The target was the Core-binding (CB) domain-containing protein from an unclassified Kitasatospora.

Target sequence: MTLGSLVAVWSHTLVRNDYWPTPHPSRRPLDLHALPRLGARLAITITRADVERLVAALRAEGRLSIATINRVLATLKRVLEFGVRNGHLPNNPALYIRPLPRPA

Starting minibinder sequence: SEREAFKRDARELMNLIQDVVKELEEAAKTAPPSLRRKISLHIKALRFIHDEVEELYQRPSVDVEKLEFLKRDAELIIREIREAIEEDRRR

Predicted complex (target, then binder):
Amino acid sequence: MTLGSLVAVWSHTLVRNDYWPTPHPSRRPLDLHALPRLGARLAITITRADVERLVAALRAEGRLSIATINRVLATLKRVLEFGVRNGHLPNNPALYIRPLPRPA
Amino acid sequence: SEREAFKRDARELMNLIQDVVKELEEAAKTAPPSLRRKISLHIKALRFIHDEVEELYQRPSVDVEKLEFLKRDAELIIREIREAIEEDRRR
């Protein structure tokens, strides 16, 4: 299962029976910033180091706020945890990665 | 017209999803428990996408971007679960 497929399954199974059944808006950070680099990877091969490199690359590009990068990380943790709970992954490689410190 | 093409594409996607869900329900009958759980999850996601496409189909407006998004996700989900089923059958 690729990360892109896992995100697709996750987003379409978490939508509640509300008036607006579109994927939750929080998925957009992954579509824009994580999936271009990691979406074709088999999710089980993604390591903590891979996620740390993603965060570092986003920071080095300088286009995103720290808050946005932390949103990417947080959303990625959620989808990987969904993968663990549903038997697609043995563990969550991003679980213990700390968010970037926010400027005062 | 763009509206007629959009409705045709939406109907084709709904038909594809319906056919794949039937395929998956049949595969689940002989699947081992772990694969059956994966199939069930993918069916749930596909049915959700079908209902979203149907909602777009009923609208007077055209939303090509949203239809393309839903189509792309459906294709990813279908490819993934078909590969899992095929891999299981080869073991």

All structures and effects on binding were computed, not measured, with each verdict resting on how a structure prediction model rated the interface.

The first mutant of the binder combined L to S at position 41, A to K at position 45, K to N at position 66 and L to T at position 76, and was predicted to be strongly deleterious. In the starting design, L41 on helix 2 lay against the target's V9, T13, F82 and N86, while nearby A45 grazed the target's V9, H12 and T13. On helix 3, K66 rested on target T22, and L76 brushed target G4 and S5. The mutant could not be placed reliably on the target. Shrinking a hydrophobic side chain and adding a charge one turn away may have spoiled the fit, but the four effects could not be separated.

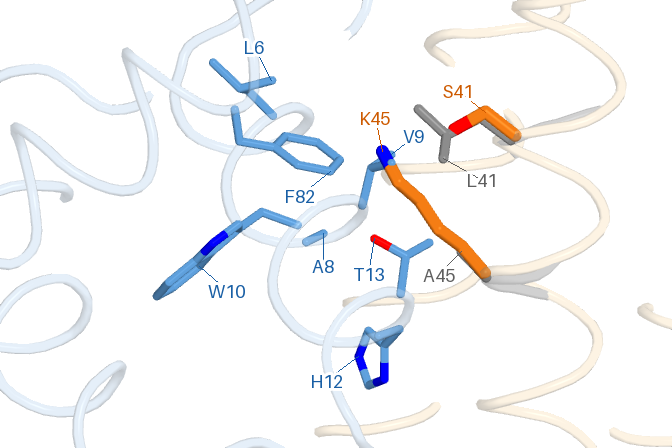
L to S at position 41 and A to K at position 45, overlaid on the earlier pose near target V9, H12, T13 and F82, with old side chains gray, new ones orange and target residues blue. Only one of the repeated predictions is pictured each time, with dashes for its possible hydrogen bonds; the description keeps to bonds found in a majority of the models.

A mutant of the starting design carrying K to F at position 44, E to A at position 52, F to H at position 69 and E to A at position 80 was inferior by the score. Binder K44 had touched target T13, E52 had met target P21, and F69 had leaned on target P23 and R27. Binder E80 had contacted target M1 and S5, forming a hydrogen bond to the M1 backbone. Alanine's side chain cannot make that bond, but no dependable model of the complex emerged to show which change mattered.

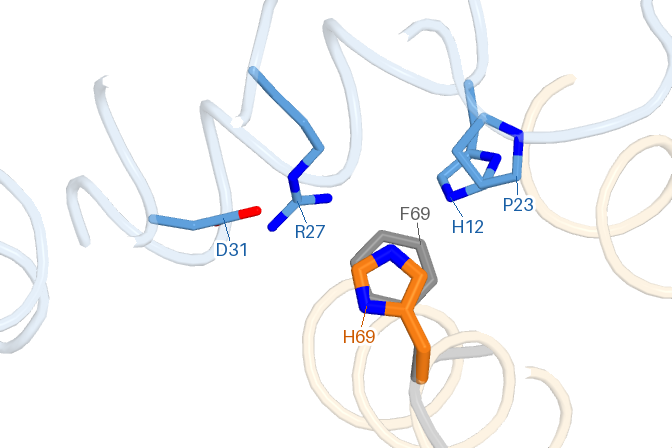
F to H at position 69, with target H12, P23, R27 and D31.

The single mutation D to E at position 73 was predicted to be highly deleterious. From helix 3, the aspartate had nestled against target A8 and H12, hydrogen bonding to that histidine and forming a salt bridge with target R27. With glutamate, the binding mode became uncertain. Since the charge was unchanged, the likely cause was geometric: one more methylene group could have carried the carboxylate past the point where it reached both partners.

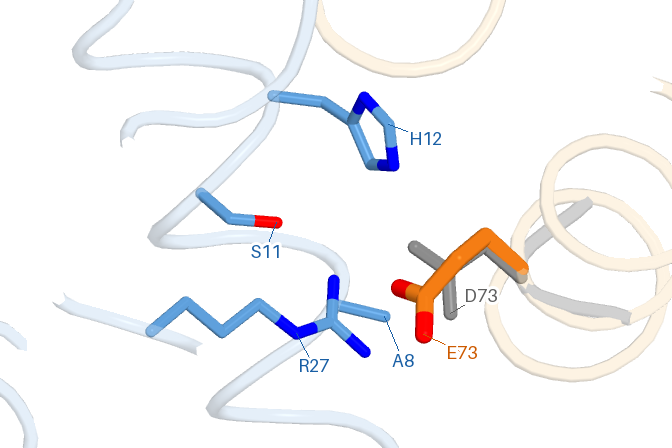
D to E at position 73, superimposed on the earlier pose beside target A8, S11, H12 and R27.

On its own, A to K at position 45 gave a mutant far inferior to the starting design by the score. The alanine had made only glancing contact with target V9, H12 and T13, and the lysine mutant had no convincing bound arrangement. Light contact does not imply spare room, and the methyl group probably faced a space too tight for a long, charged side chain. This mutation alone could have accounted for the first mutant's result, although that did not clear the other three.

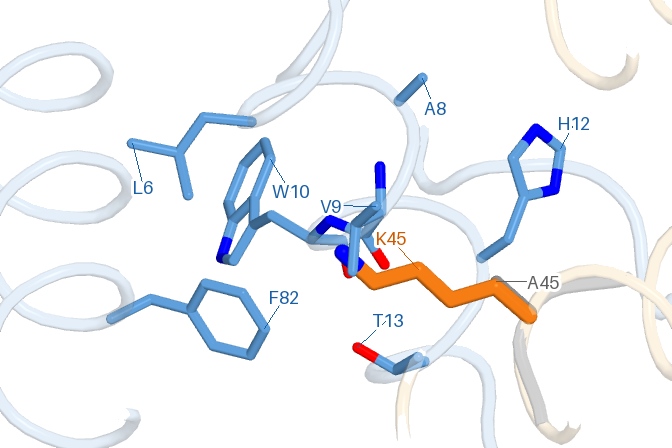
A to K at position 45, laid onto the earlier pose among target residues including V9, H12 and T13.

Together, A to Q at position 45, F to V at position 48, K to V at position 66 and L to R at position 76 were predicted to be deleterious. Binder F48 had rested on target H12 and K66 on target T22, whereas A45 and L76 had only skimmed the surface. The new contacts could not be assigned with confidence. Crowding at position 45 was again plausible, though unproven in this combination, and the starting design was kept.

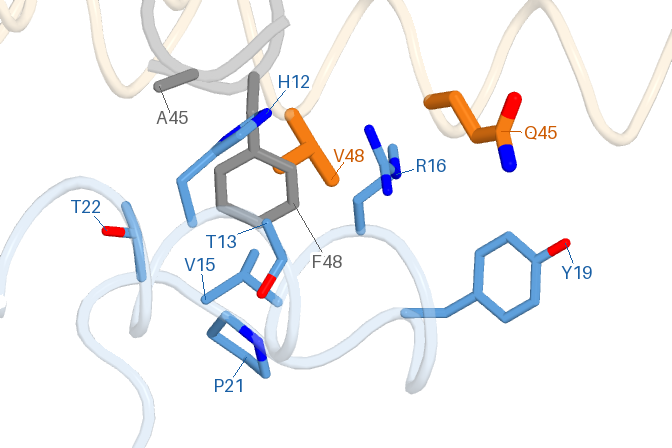
F to V at position 48 and A to Q at position 45, with target residues including H12, T13, R16 and P21.

The mutation E to D at position 52 was predicted to be beneficial, and this mutant became the best design so far. On helix 2, the glutamate had lain against target P21, whereas the aspartate formed a salt bridge with target R16. Binder F48 also lost its contact with target H12. The shorter side chain apparently held its carboxylate in a better place to pair with the arginine, a gain that seemed to outweigh the lost packing.

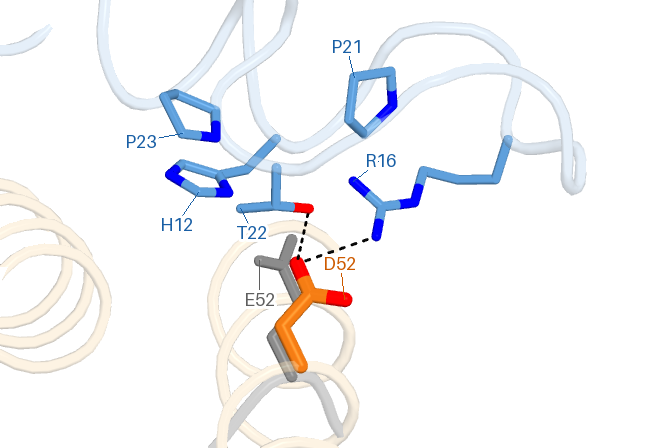
E to D at position 52, with target H12, R16, P21, T22 and P23.

With D52 in place, a mutant bearing K to R at position 38, I to V at position 49, F to Y at position 69 and L to V at position 76 was markedly inferior by the score. Binder K38 had contacted target H88, I49 had pressed on target H12, and F69 had covered target P23 and R27, while L76 had been marginal. Each exchange was chemically conservative, yet together they left no trustworthy model of the complex. Lost packing at position 49 or the added hydroxyl at position 69 might have contributed, but neither was tested alone.

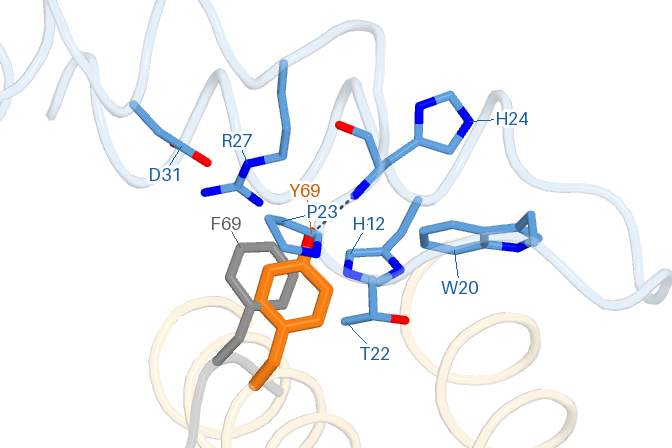
F to Y at position 69, with target residues including H12, P23, R27 and D31.

Changing I to K at position 77 was predicted to be severely deleterious. The isoleucine, on helix 3, had sat against the nonpolar side chains of target A8 and V9, and the mutant found no well-defined position on the target. Neither of those side chains can compensate an ammonium group for the loss of its surrounding water, so the cost of burying a charge was a reasonable explanation.

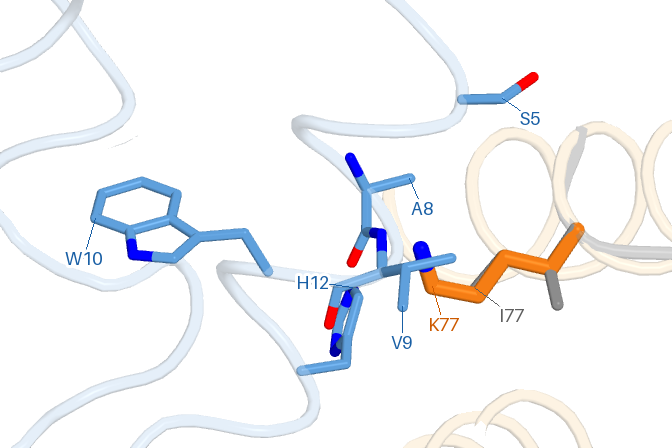
I to K at position 77, overlaid on the earlier pose near target S5, A8, V9, W10 and H12.

The mutant with L to V at position 41 was inferior by the score to the best design so far. Leucine had spanned target V9, T13, F82 and N86, but valine retained only N86. Both side chains are hydrophobic, which pointed to reach as the difference. Valine is shorter and branches closer to the backbone, and it seemingly could not fill the patch around the target's V9 and F82.

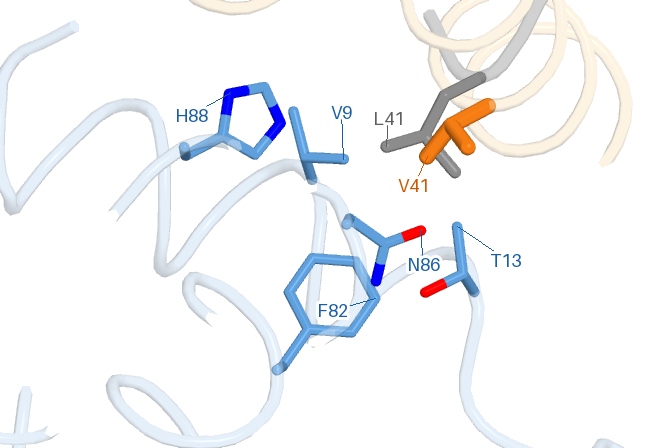
L to V at position 41, with target V9, T13, F82, N86 and H88.

A strongly deleterious effect was predicted for I to E at position 49. The isoleucine had supplied a nonpolar surface for target H12, and no reliable complex was obtained with glutamate. Although a carboxylate can pair with histidine, this one was already hydrogen bonded to binder D73. A second acid nearby probably added a poorly solvated charge while removing useful packing.

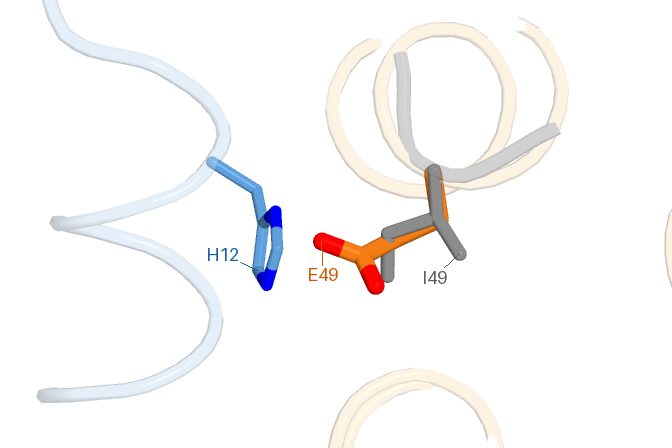
I to E at position 49, superimposed on the earlier pose next to target H12.

The mutant with F to N at position 48 was superior by the score, and N48 was carried forward with D52. In the D52 design, the phenylalanine had leaned on target R16. Asparagine preserved that contact and added a hydrogen bond to the backbone of target H12. A small amide able to satisfy a main-chain group therefore appeared to suit this site better than a large aromatic ring.

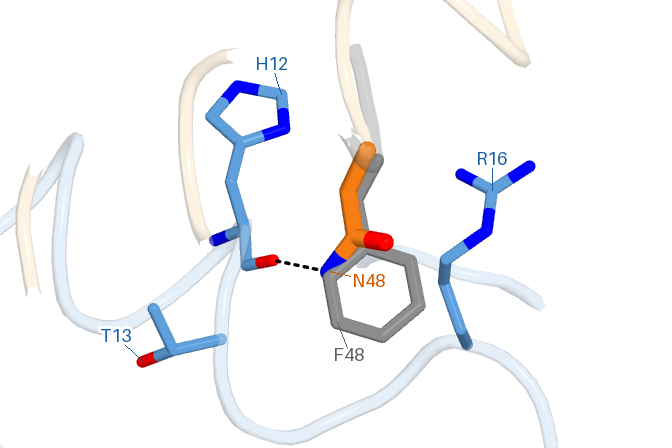
F to N at position 48, with target H12, T13 and R16.

The combination of K to H at position 38, A to I at position 45, D to L at position 52 and E to D at position 80 was predicted to be highly deleterious. Binder H38 still touched target H88, and D80 kept the glutamate's hydrogen bonds to the backbone of target M1 and T2, though not the one to S5. Binder I45 now pressed on target H12, and L70 reached target T22. However, L52 made no lasting contact in place of the salt bridge to target R16, binder L41 parted from target F82 and N86, and binder H42 left target V9. The bulkier residue at position 45 may have levered helix 2 away, but the missing salt bridge was also a candidate.

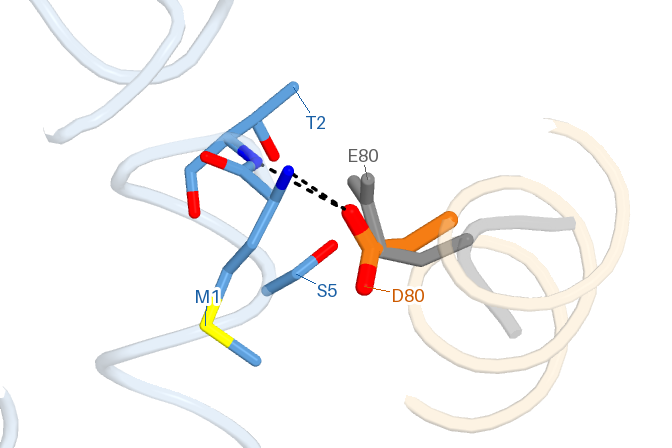
E to D at position 80, with target M1, T2 and S5.

The combination of E to K at position 55, D to N at position 63, K to F at position 66 and E to Y at position 80 was predicted to be strongly beneficial, and all four joined D52 and N48 in the best design so far. In the parent, binder positions 55, 63 and 66 had made no consistent contact. Now F66 lay along the target's W20, P21, T22 and P23, a loop whose tryptophan and proline rings are natural partners for an aromatic side chain. Binder K55 also met target W20, despite approaching the like charge of R16, and N63, in a binder loop, grazed target P21.

At position 80, tyrosine gave up the glutamate's hydrogen bonds and settled against target M1 and H88. Elsewhere, binder K38 gained packing and a backbone hydrogen bond with target G87, and binder D52 came against target W20. Broader aromatic packing at both ends of helix 3 was a plausible source of the improvement, but no single mutation could be credited.

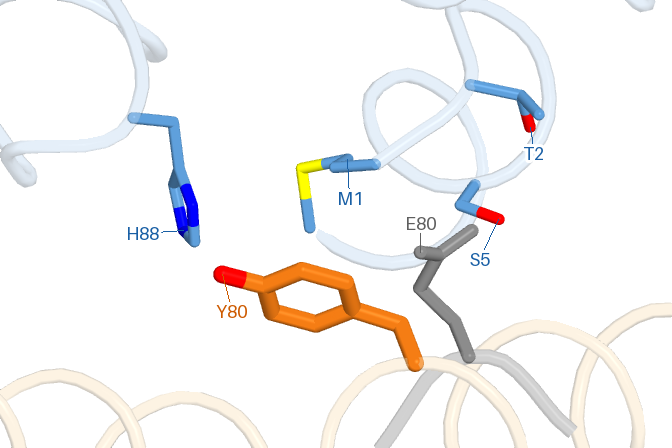
E to Y at position 80, with target M1, T2, S5 and H88.

In this new background, I to F at position 49 was far inferior by the score. The isoleucine had still been in contact with target H12, whereas the phenylalanine mutant could not be positioned with confidence. Hydrophobicity alone was evidently insufficient. Taken with the earlier glutamate, the result suggested a site that needed both nonpolar character and a particular shape, with little room for a rigid ring.

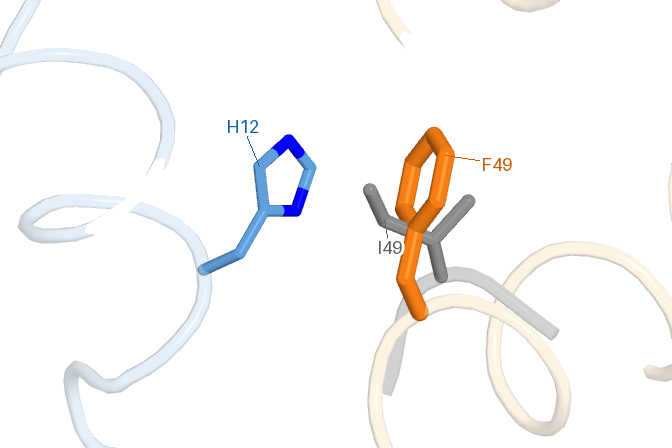
I to F at position 49, laid onto the earlier pose beside target H12.

The mutation D to N at position 73 was predicted to be neutral and was not adopted. Asparagine stayed against target A8 and H12, lost the hydrogen bond to the histidine, and replaced the salt bridge to target R27 with a hydrogen bond. Binder L76 also gained contact with target A8. Because asparagine nearly matches aspartate in shape, while glutamate matches it in charge, size and polar geometry seemed to matter more here than the charge itself.

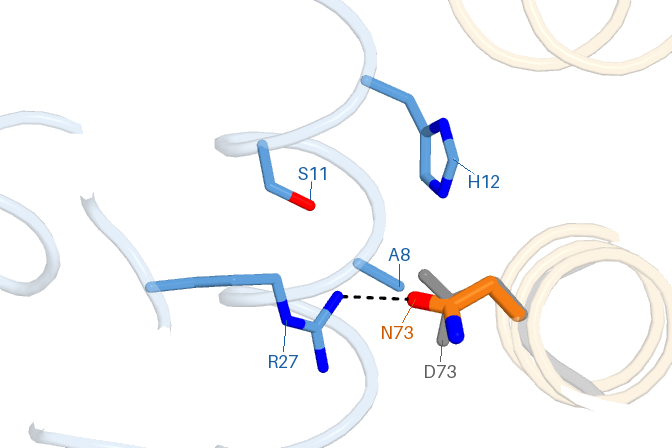
D to N at position 73, with target A8, S11, H12 and R27.

A mutant with K to L at position 44, D to I at position 52, F to Y at position 69 and Y to K at position 80 was greatly inferior by the score. Binder D52 had paired with target R16 and had both touched and hydrogen bonded to target W20. Binder K44 had met target T13, F69 had met target H12, P23 and R27, and Y80 had met target M1 and H88. No credible bound structure remained. Isoleucine cannot reproduce the aspartate's polar interactions, and tyrosine at position 69 had appeared in another unfavorable mutant, but the cause stayed unresolved.

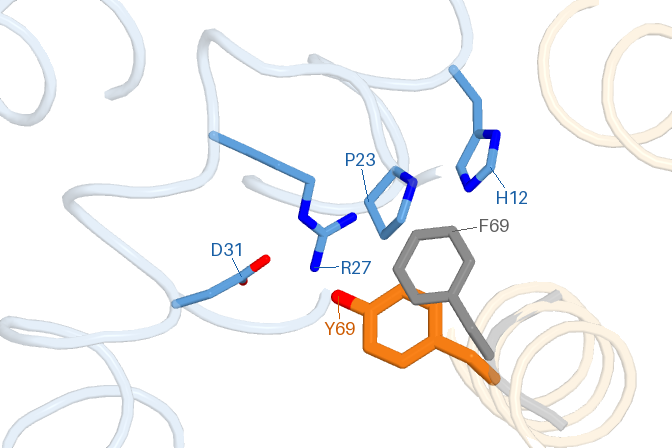
F to Y at position 69, overlaid on the earlier pose near target H12, P23, R27 and D31.

Changing D to T at position 73 was predicted to be severely deleterious. The aspartate's network with target A8, H12 and R27 gave way to an uncertain binding mode. Threonine is small and polar, but its hydroxyl sits nearer the backbone and its branching is less favorable in a helix. It probably could not reach the partners available to aspartate or asparagine.

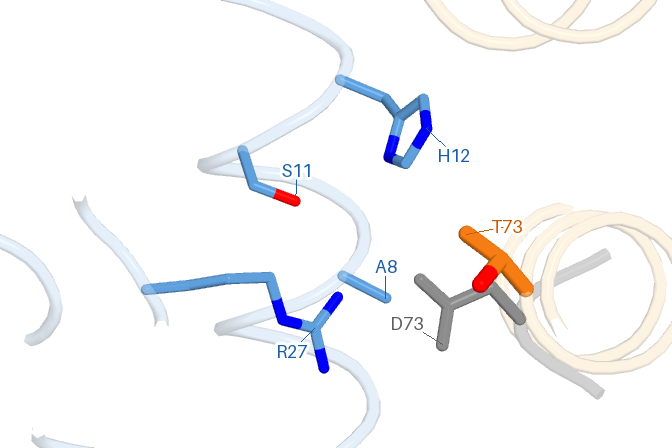
D to T at position 73, superimposed on the earlier pose with target A8, S11, H12 and R27.

The best design overall carried N48, D52, K55, N63, F66 and Y80. It was far superior to the starting design by the score, and its interface was predicted with confidence.

Final sequence: SEREAFKRDARELMNLIQDVVKELEEAAKTAPPSLRRKISLHIKALRNIHDDVEKLYQRPSVNVEFLEFLKRDAELIIRYIREAIEEDRRR

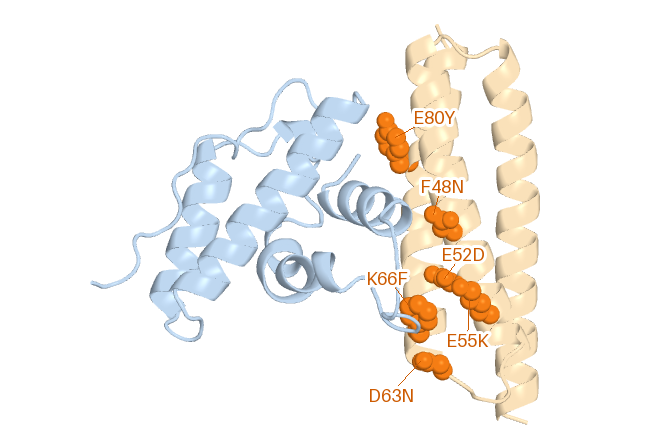
The whole final complex, with the target pale blue, the binder pale orange and the side chains that differ from the start shown as orange spheres.

At the center of the interface, the predictions favored a close fit to the target helix bearing A8, V9, H12 and T13. On the binder, this meant a leucine at position 41 long enough to reach target F82 as well, a small alanine at 45, and isoleucines at 49 and 77. Polar positions appeared to need the proper length: aspartate or asparagine at 73 for target H12 and R27, aspartate at 52 for target R16 and W20, and asparagine at 48 for the backbone of target H12.

Around that center, the predictions favored phenylalanine at position 66 along the target loop from W20 to P23, lysine at 55 against target W20, and tyrosine at 80 against target M1 and H88, although these were supported only as a group. Binder L56 and R59 also flanked target W20, while F69 covered target P23 and R27 and K38 engaged target G87 and H88. The changes to avoid, by these predictions, were lysine at position 45 or 77, an acid or an aromatic ring at 49, a shorter side chain at 41, and a longer or beta-branched one at 73.